Designing a nanobody for the helical surface of an Hpt domain

The binder covers a patch of helices on an Hpt domain-containing protein from Roseobacteraceae, a surface that mixes leucines and phenylalanines with polar and charged side chains. All structures and binding effects described here come from computation, and none is an experimental result.

Target sequence: MIDWNRVKILRTELGAENFADVVGLFLDEMETELPKLPHADTQSELVDLLHFLKGGALNLGFAEFSELCRDGETKATGHGPQDVNIRQIVASYHQSRACFVDGLDKIDTD

Starting nanobody: QVQLQESGGGLVQAGGSLRLSCAASGYRGRFFNMGWYRQAPGKEREFVAAIDIVGITNYADSVKGRFTISRDNAKNTVYLQMNSLKPEDTAVYYCAASDDYEDDFEYWGQGTQVTVSS

Here is the predicted structure of the unmutated complex.
């Protein structure tokens, strides 16, 4: 679900203080945009949203959620927006976020 | 739709200065990386400078000490201050942006011409 090796590499590259700020920024950005998925009116809007969420997910190591966003982007582009499982994507985000927050606490105490 | 729009290019004499700007629109957050590339006629596109979301910069050796990259995170805008320009700096300058740490630059502008005459 979470690629913890990527998370640790990012933390090392940014430093502990910058990492916390950047994590907060990406979580806030994804949580601002995620609720828009069910309401995307056009193929272009849906593709844009999924592409954006994929990028934020990759930065935070949300490997499973990122793959669902990529698959959804491909389906929306090739087959149309009706083939995208929006509920699965939204559910995967919330599961990933919970796992990520729990895992960060353990990393910080180690 | 993400769009990057460069401005500030033009004709300048050797030793002169130019300041390039690149404004992004249509992106839903802040880019992780922003930067500049250039391509002279008959040459491959080459890296010039980049700046990340926390302000860490990287420069090509050929411009280090003469060019300064900066960004306004609130506006998703990147700047390139070019000083002590040389004829070999003549190129089309492209703005570039990336939405994550590990991927290469994904978003590109149309380019702005910089011409340095002797």
């Amino acid at each position: 679900m979470i690629d913890w090796n990527r998370v640790k590499i990012l933390r090392t590259e940014l430093g502990a203080e910058n990492f916390a700020d950047v994590v907060g920024l990406f979580l806030d950005e994804m949580e601002t945009e995620l609720p828009k998925l069910p309401h995307a009116d056009t193929q272009s809007e849906l593709v844009d949203l999924l592409h954006f969420l994929k990028g934020g997910a990759l930065n935070l190591g949300f490997a499973e959620f990122s793959e669902l966003c990529r698959d959804g982007e491909t389906k929306a582009t090739g087959h149309g927006p009706q083939d995208v499982n929006i509920r699965q994507i939204v559910a995967s985000y919330h599961q990933s976020r919970a796992c990520f927050v729990d895992g960060l606490d353990k990393i910080d105490t180690d | 739709q993400v769009q990057l729009q460069e401005s500030g290019g033009g004709l300048v004499q050797a030793g002169g200065s130019l300041r390039l700007s690149c404004a992004a629109s249509g992106y839903r957050g802040r880019f992780f990386n922003m930067g500049w590339y250039r391509q002279a006629p008959g040459k491959e596109r080459e890296f010039v400078a980049a700046i990340d979301i926390v302000g860490i910069t990287n420069y090509a050796d050929s411009v280090k000490g003469r060019f300064t990259i900066s960004r306004d995170n609130a506006k998703n805008t990147v700047y390139l201050q070019m000083n002590s320009l040389k004829p070999e700096d003549t190129a089309v300058y492209y703005c570039a942006a990336s939405d994550d740490y590990e991927d290469d630059f994904e978003y590109w502008g149309q380019g702005t011409q910089v011409t340095v005459s002797s």

Numbering is sequential along each chain, with no antibody scheme applied. Residues belong to the binder unless marked as the target's. Each trial edits the template, the best design so far, and is compared with it.

Trial 1. Problem: What does Gly26Leu+Arg28Ser do in CDR1? Solution: Predicted binding is reduced, and the variant has no reliable placement. Gly26 makes no lasting contact, whereas Arg28 lies against the target's Leu49 and Phe52 and forms salt bridges with its Glu33 and Glu45. Serine has neither that reach nor that charge, a likely cause, though the leucine may contribute.

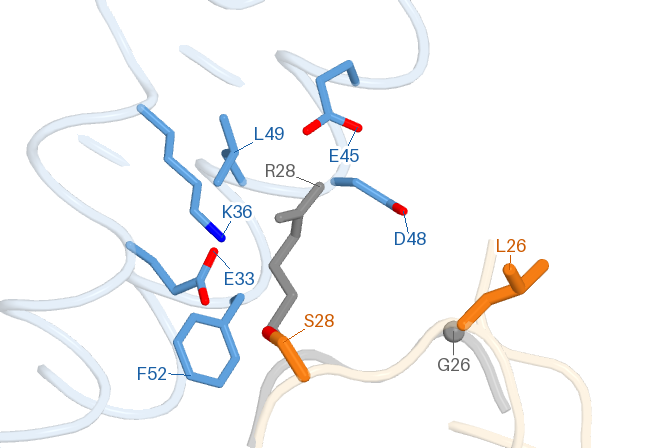
Arg28Ser and Gly26Leu, laid onto the template's pose near target Glu33, Glu45, Leu49 and Phe52, with old side chains gray, new ones orange and target residues blue. Throughout, dashed lines are the polar contacts of just the one model drawn; the text follows the consensus of the predictions, so the two can differ.

Trial 2. Problem: How does Glu106Ala fare in CDR3? Solution: It is predicted to be harmful. Glu106 hydrogen-bonds to target His51, which alanine's methyl group cannot do, and the binder no longer docks convincingly. This lone edit suggests that the bond helps anchor the loop.

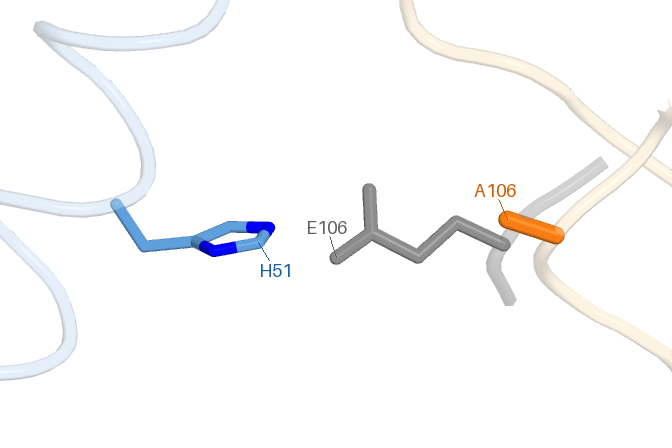
Glu106Ala beside target His51.

Trial 3. Problem: What follows from Phe32Tyr+Val54Leu, in CDR1 and CDR2? Solution: Predicted binding is essentially unchanged, so the template stays. Tyr32 gives up phenylalanine's contacts with target Leu10 and Phe26 and gains a hydrogen bond to target Arg6. Leu54 keeps target Leu14 and trades target Asn18 for Leu10. Gains and losses appear to cancel.

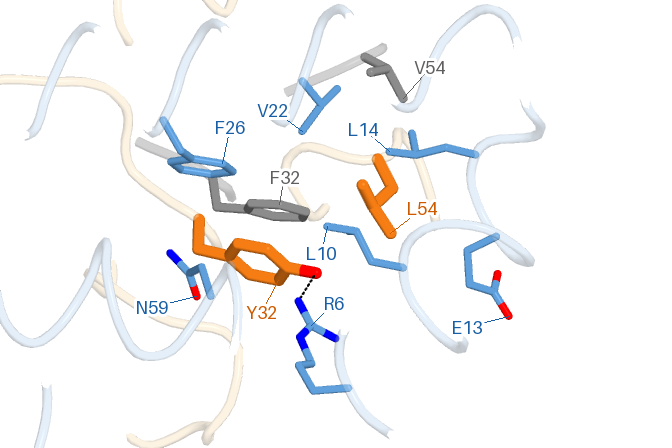
Phe32Tyr and Val54Leu among target Arg6, Leu10, Leu14, Phe26 and Asn59.

Trial 4. Problem: What happens with Arg30Thr+Glu102Leu, in CDR1 and CDR3? Solution: Computed binding goes up sharply, and this becomes the template. Thr30 loses arginine's contact with target Leu25 but keeps the backbone hydrogen bond to target Glu29 and adds a side-chain bond to it. Leu102 still rests against target Arg6, without glutamate's salt bridge, and Ile53 gains contact with target Phe26. The hydroxyl's bond is a plausible benefit, but neither edit is tested alone.

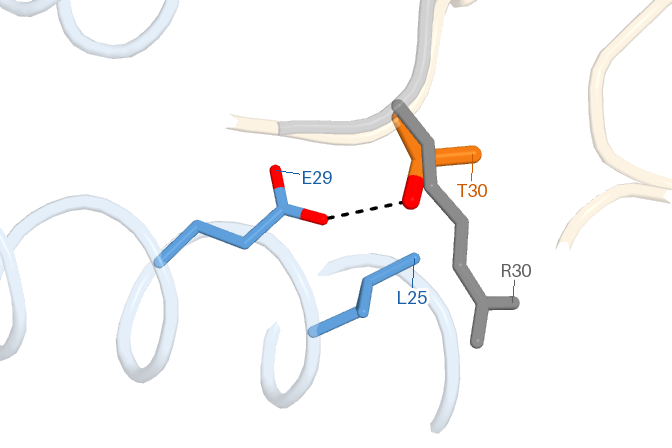
Arg30Thr near target Leu25 and Glu29.

Trial 5. Problem: How does CDR3 respond to Asp99Asn+Tyr107Phe? Solution: The pair is predicted to be harmless but brings no gain, and is not kept. Position 99 holds its hydrogen bond to target Asn59 through the backbone, and either ring at 107 only grazes target His51. Neither the charge nor the hydroxyl seems essential here.

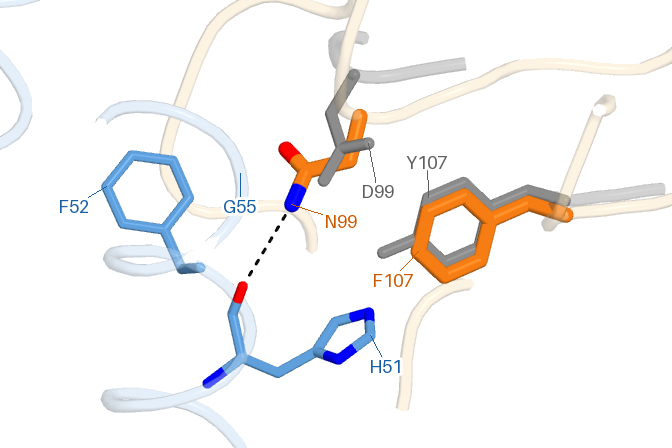
Asp99Asn and Tyr107Phe near target His51, Phe52 and Gly55.

Trial 6. Problem: What comes of Gly29Ser+Leu102Met, in CDR1 and CDR3? Solution: Predicted binding is greatly reduced, with no dependable docking. In the template, Gly29 skims target Glu29 and Phe52, while Leu102 touches target Arg6. A side chain at 29 may crowd the surface or disfavor a backbone shape that glycine allows, but the methionine cannot be ruled out.

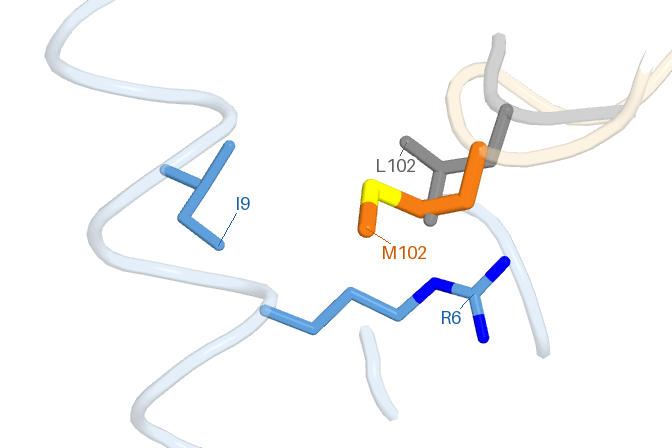
Leu102Met near target Arg6 and Ile9.

Trial 7. Problem: Where does Gly29Ala+Val54His, in CDR1 and CDR2, lead? Solution: Computed binding goes down steeply, and the binder's position is again uncertain. Val54 nestles against target Leu14 and Asn18, where a larger, more polar histidine may fit poorly. The edit at Gly29 is also suspect, being the position shared with the previous trial.

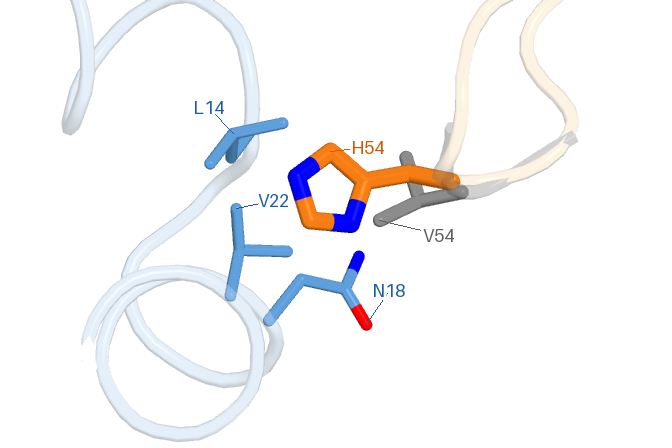
Val54His, laid onto the template's pose near target Leu14, Asn18 and Val22.

Trial 8. Problem: What is the effect of Asp99Tyr+Tyr101Met in CDR3? Solution: Predicted binding is greatly improved, and both edits enter the template. Tyr99 adds ring contact with target Phe52. Met101 loses tyrosine's hydrogen bond to the backbone of target Arg6 but still fits against target Ile9, Leu10 and Asn59. Both positions keep their backbone bonds to that asparagine, and Asp100 settles against target Gly55 and Leu58. Better coverage of nonpolar surface may explain the joint gain.

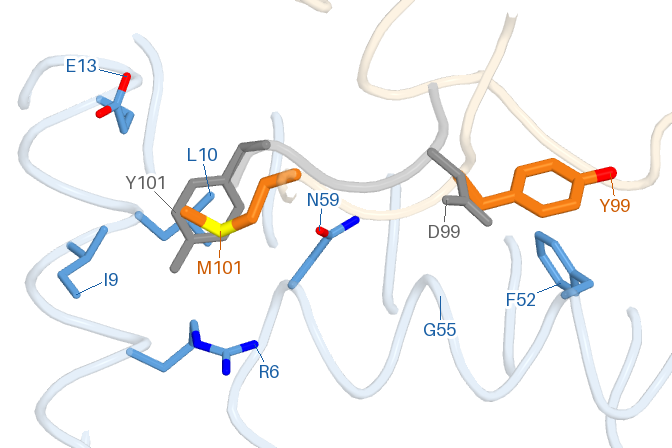
Asp99Tyr and Tyr101Met with target Ile9, Leu10, Phe52 and Asn59.

Trial 9. Problem: What does Tyr99Asn+Tyr107Phe do to the same loop? Solution: It is predicted to be very harmful. Asn99 keeps the backbone bond to target Asn59 but loses contact with target Phe52, and Phe107 only brushes target His51, where tyrosine now sits snugly. Since these same residues are tolerated in trial 5, before Tyr99 is present, losing its ring is the likelier cause.

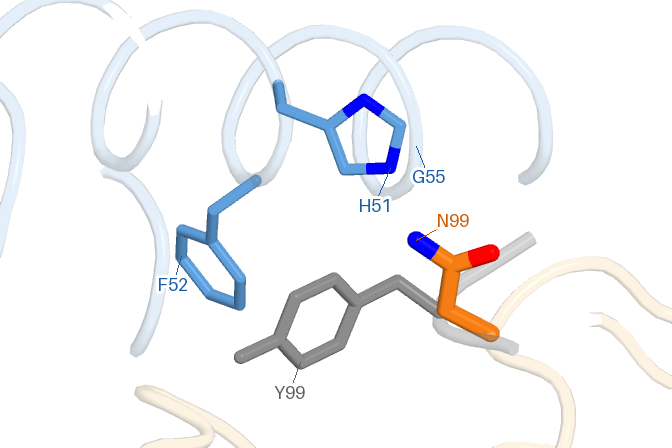
Tyr99Asn near target His51, Phe52 and Gly55.

Trial 10. Problem: How does Gly26Ser+Met101Pro, in CDR1 and CDR3, compare? Solution: Computed binding goes down substantially. Ser26 lacks glycine's faint contact with target Asp48. Pro101 moves from target Ile9 and Leu10 toward target Arg6 and Leu58, and the backbone bond to target Asn59 disappears. Proline has no amide hydrogen to donate, which makes it the stronger suspect.

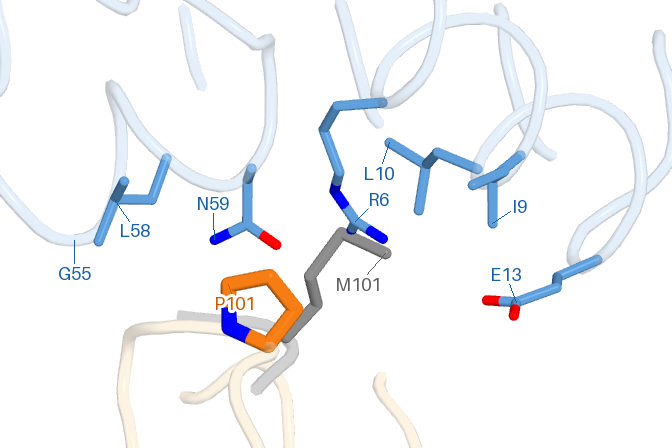
Met101Pro among target Arg6, Ile9, Leu10, Leu58 and Asn59.

Trial 11. Problem: What results from Phe32Trp+Asp100Thr, in CDR1 and CDR3? Solution: Predicted binding is reduced. Trp32 keeps target Leu10 and Phe26, leaves target Leu14, and reaches target Val22 and Asn59, while Ile53 loses contact with that valine. Thr100 meets target Gly55 and Leu58 more loosely than aspartate does. The bulkier ring, the looser fit or both could be responsible.

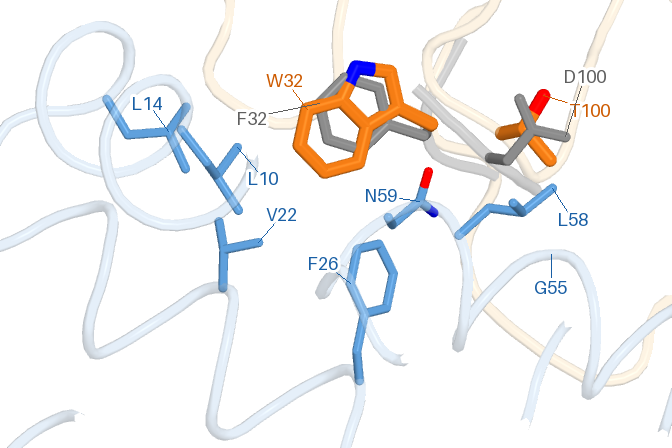
Phe32Trp and Asp100Thr near target Leu10, Val22, Phe26, Gly55 and Leu58.

Trial 12. Problem: What about Asp100Ile by itself in CDR3? Solution: The edit is predicted to be harmless, with no clear benefit, and the template stays. Isoleucine covers target Gly55 and Leu58 as aspartate does, suggesting that fit matters more than charge here.

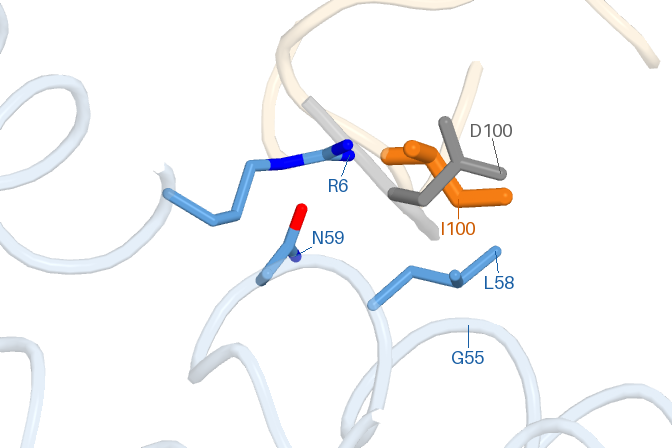
Asp100Ile beside target Gly55 and Leu58.

Trial 13. Problem: What does Glu106Asp change in CDR3? Solution: It is predicted to be helpful and joins the template. Both acids touch and hydrogen-bond to target His51, so the contacts do not explain the gain. The shorter side chain may sacrifice less flexibility on binding.

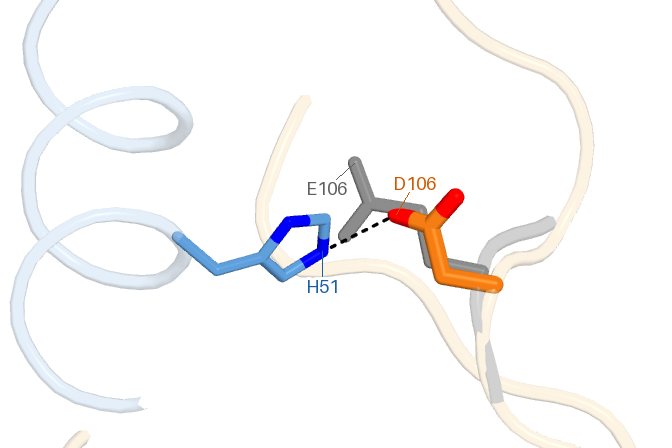
Glu106Asp beside target His51.

Trial 14. Problem: How does Tyr99Phe+Leu102Gly play out in CDR3? Solution: Computed binding goes down markedly. The ring at 99 shifts from target Phe52 to target His51 and Gly55, and Gly102 loses leucine's light touch on target Arg6 and Leu58. Asp106 also loses its hydrogen bond to the histidine. Either the missing hydroxyl or a more flexible backbone may unsettle the loop.

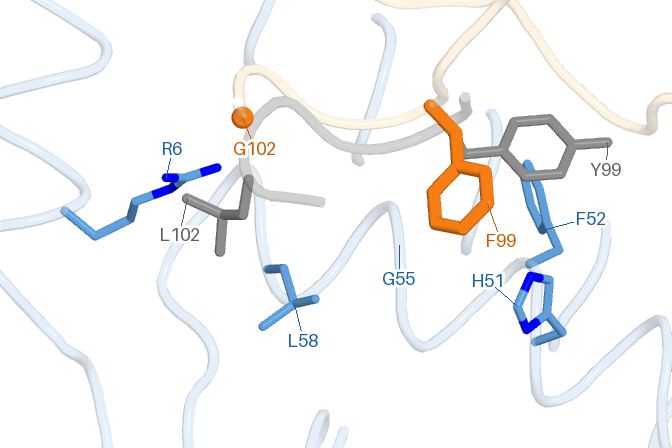
Tyr99Phe and Leu102Gly near target Arg6, His51, Phe52, Gly55 and Leu58.

Trial 15. Problem: What happens to CDR3 with Asp100Gly+Tyr107Val? Solution: Predicted binding is strongly reduced. Gly100 gives up target Gly55 and Leu58, and Val107 no longer reaches target His51. Tyr99 leaves target Phe52 and bonds to the histidine, while Asp106 loses its own bond. The smaller residues probably deprive the loop of support, though their shares are unknown.

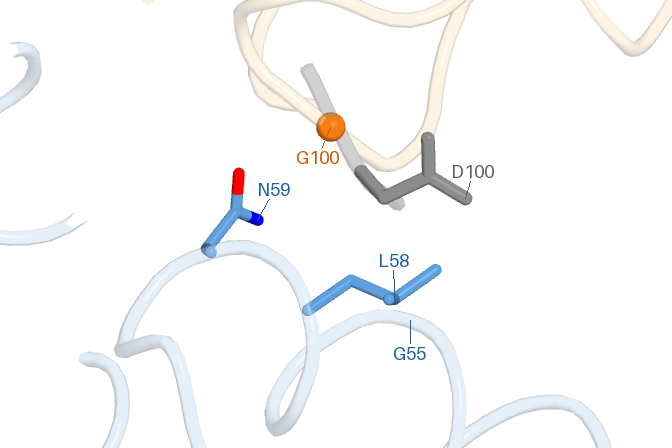
Asp100Gly near target Gly55, Leu58 and Asn59.

Trial 16. Problem: How does Gly29Met+Asp106Ala fare, in CDR1 and CDR3? Solution: The pair is predicted to be severely harmful, leaving no trustworthy binding geometry. Methionine adds bulk where glycine skirts target Glu29 and Phe52. Alanine cannot supply the hydrogen bond to target His51, echoing trial 2. Both may contribute.

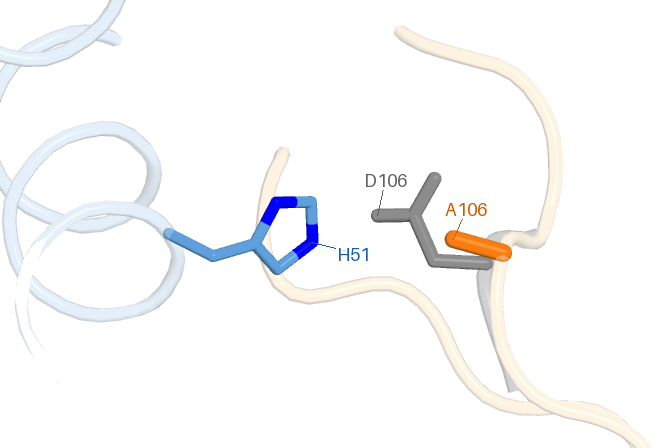
Asp106Ala, laid onto the template's pose beside target His51.

The best design comes from trial 13 and carries Arg30Thr+Asp99Tyr+Tyr101Met+Glu102Leu+Glu106Asp. Its interface is modelled with confidence, and its predicted binding is greatly improved over the start.

Final sequence: QVQLQESGGGLVQAGGSLRLSCAASGYRGTFFNMGWYRQAPGKEREFVAAIDIVGITNYADSVKGRFTISRDNAKNTVYLQMNSLKPEDTAVYYCAASYDMLDDFDYWGQGTQVTVSS

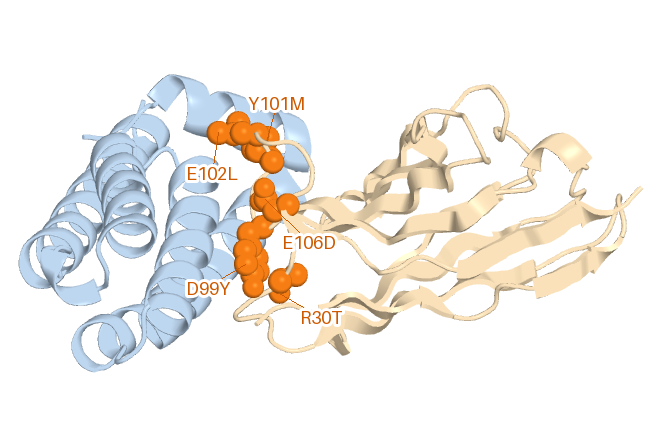
The whole final complex, with the target pale blue, the binder pale orange and side chains that differ from the start as orange spheres.

For this target, the predictions favor nonpolar coverage held in place by polar anchors. In CDR1, Arg28 pairs with the target's Glu33, Glu45 and Asp48, and the small hydroxyl side chain of Thr30 bonds to target Glu29. Phe32, Ile53 and Val54 cover the patch around target Leu10, Leu14, Val22 and Phe26.

In CDR3, they favor tyrosine at 99 against target Phe52 and a flexible nonpolar methionine at 101 against target Leu10, both with backbone bonds to target Asn59. Position 100 accepts aspartate or isoleucine, and leucine serves at 102 without a salt bridge. Target His51 is best met by aspartate at 106, with an aromatic ring at 107.

The clearest thing to avoid is losing the hydrogen-bonding side chain at 106. On the less certain evidence of paired edits, the predictions also discourage replacing Gly26, Arg28, Gly29 or Tyr99, and introducing tryptophan at 32, histidine at 54, proline at 101, glycine at 100 or 102, or valine at 107.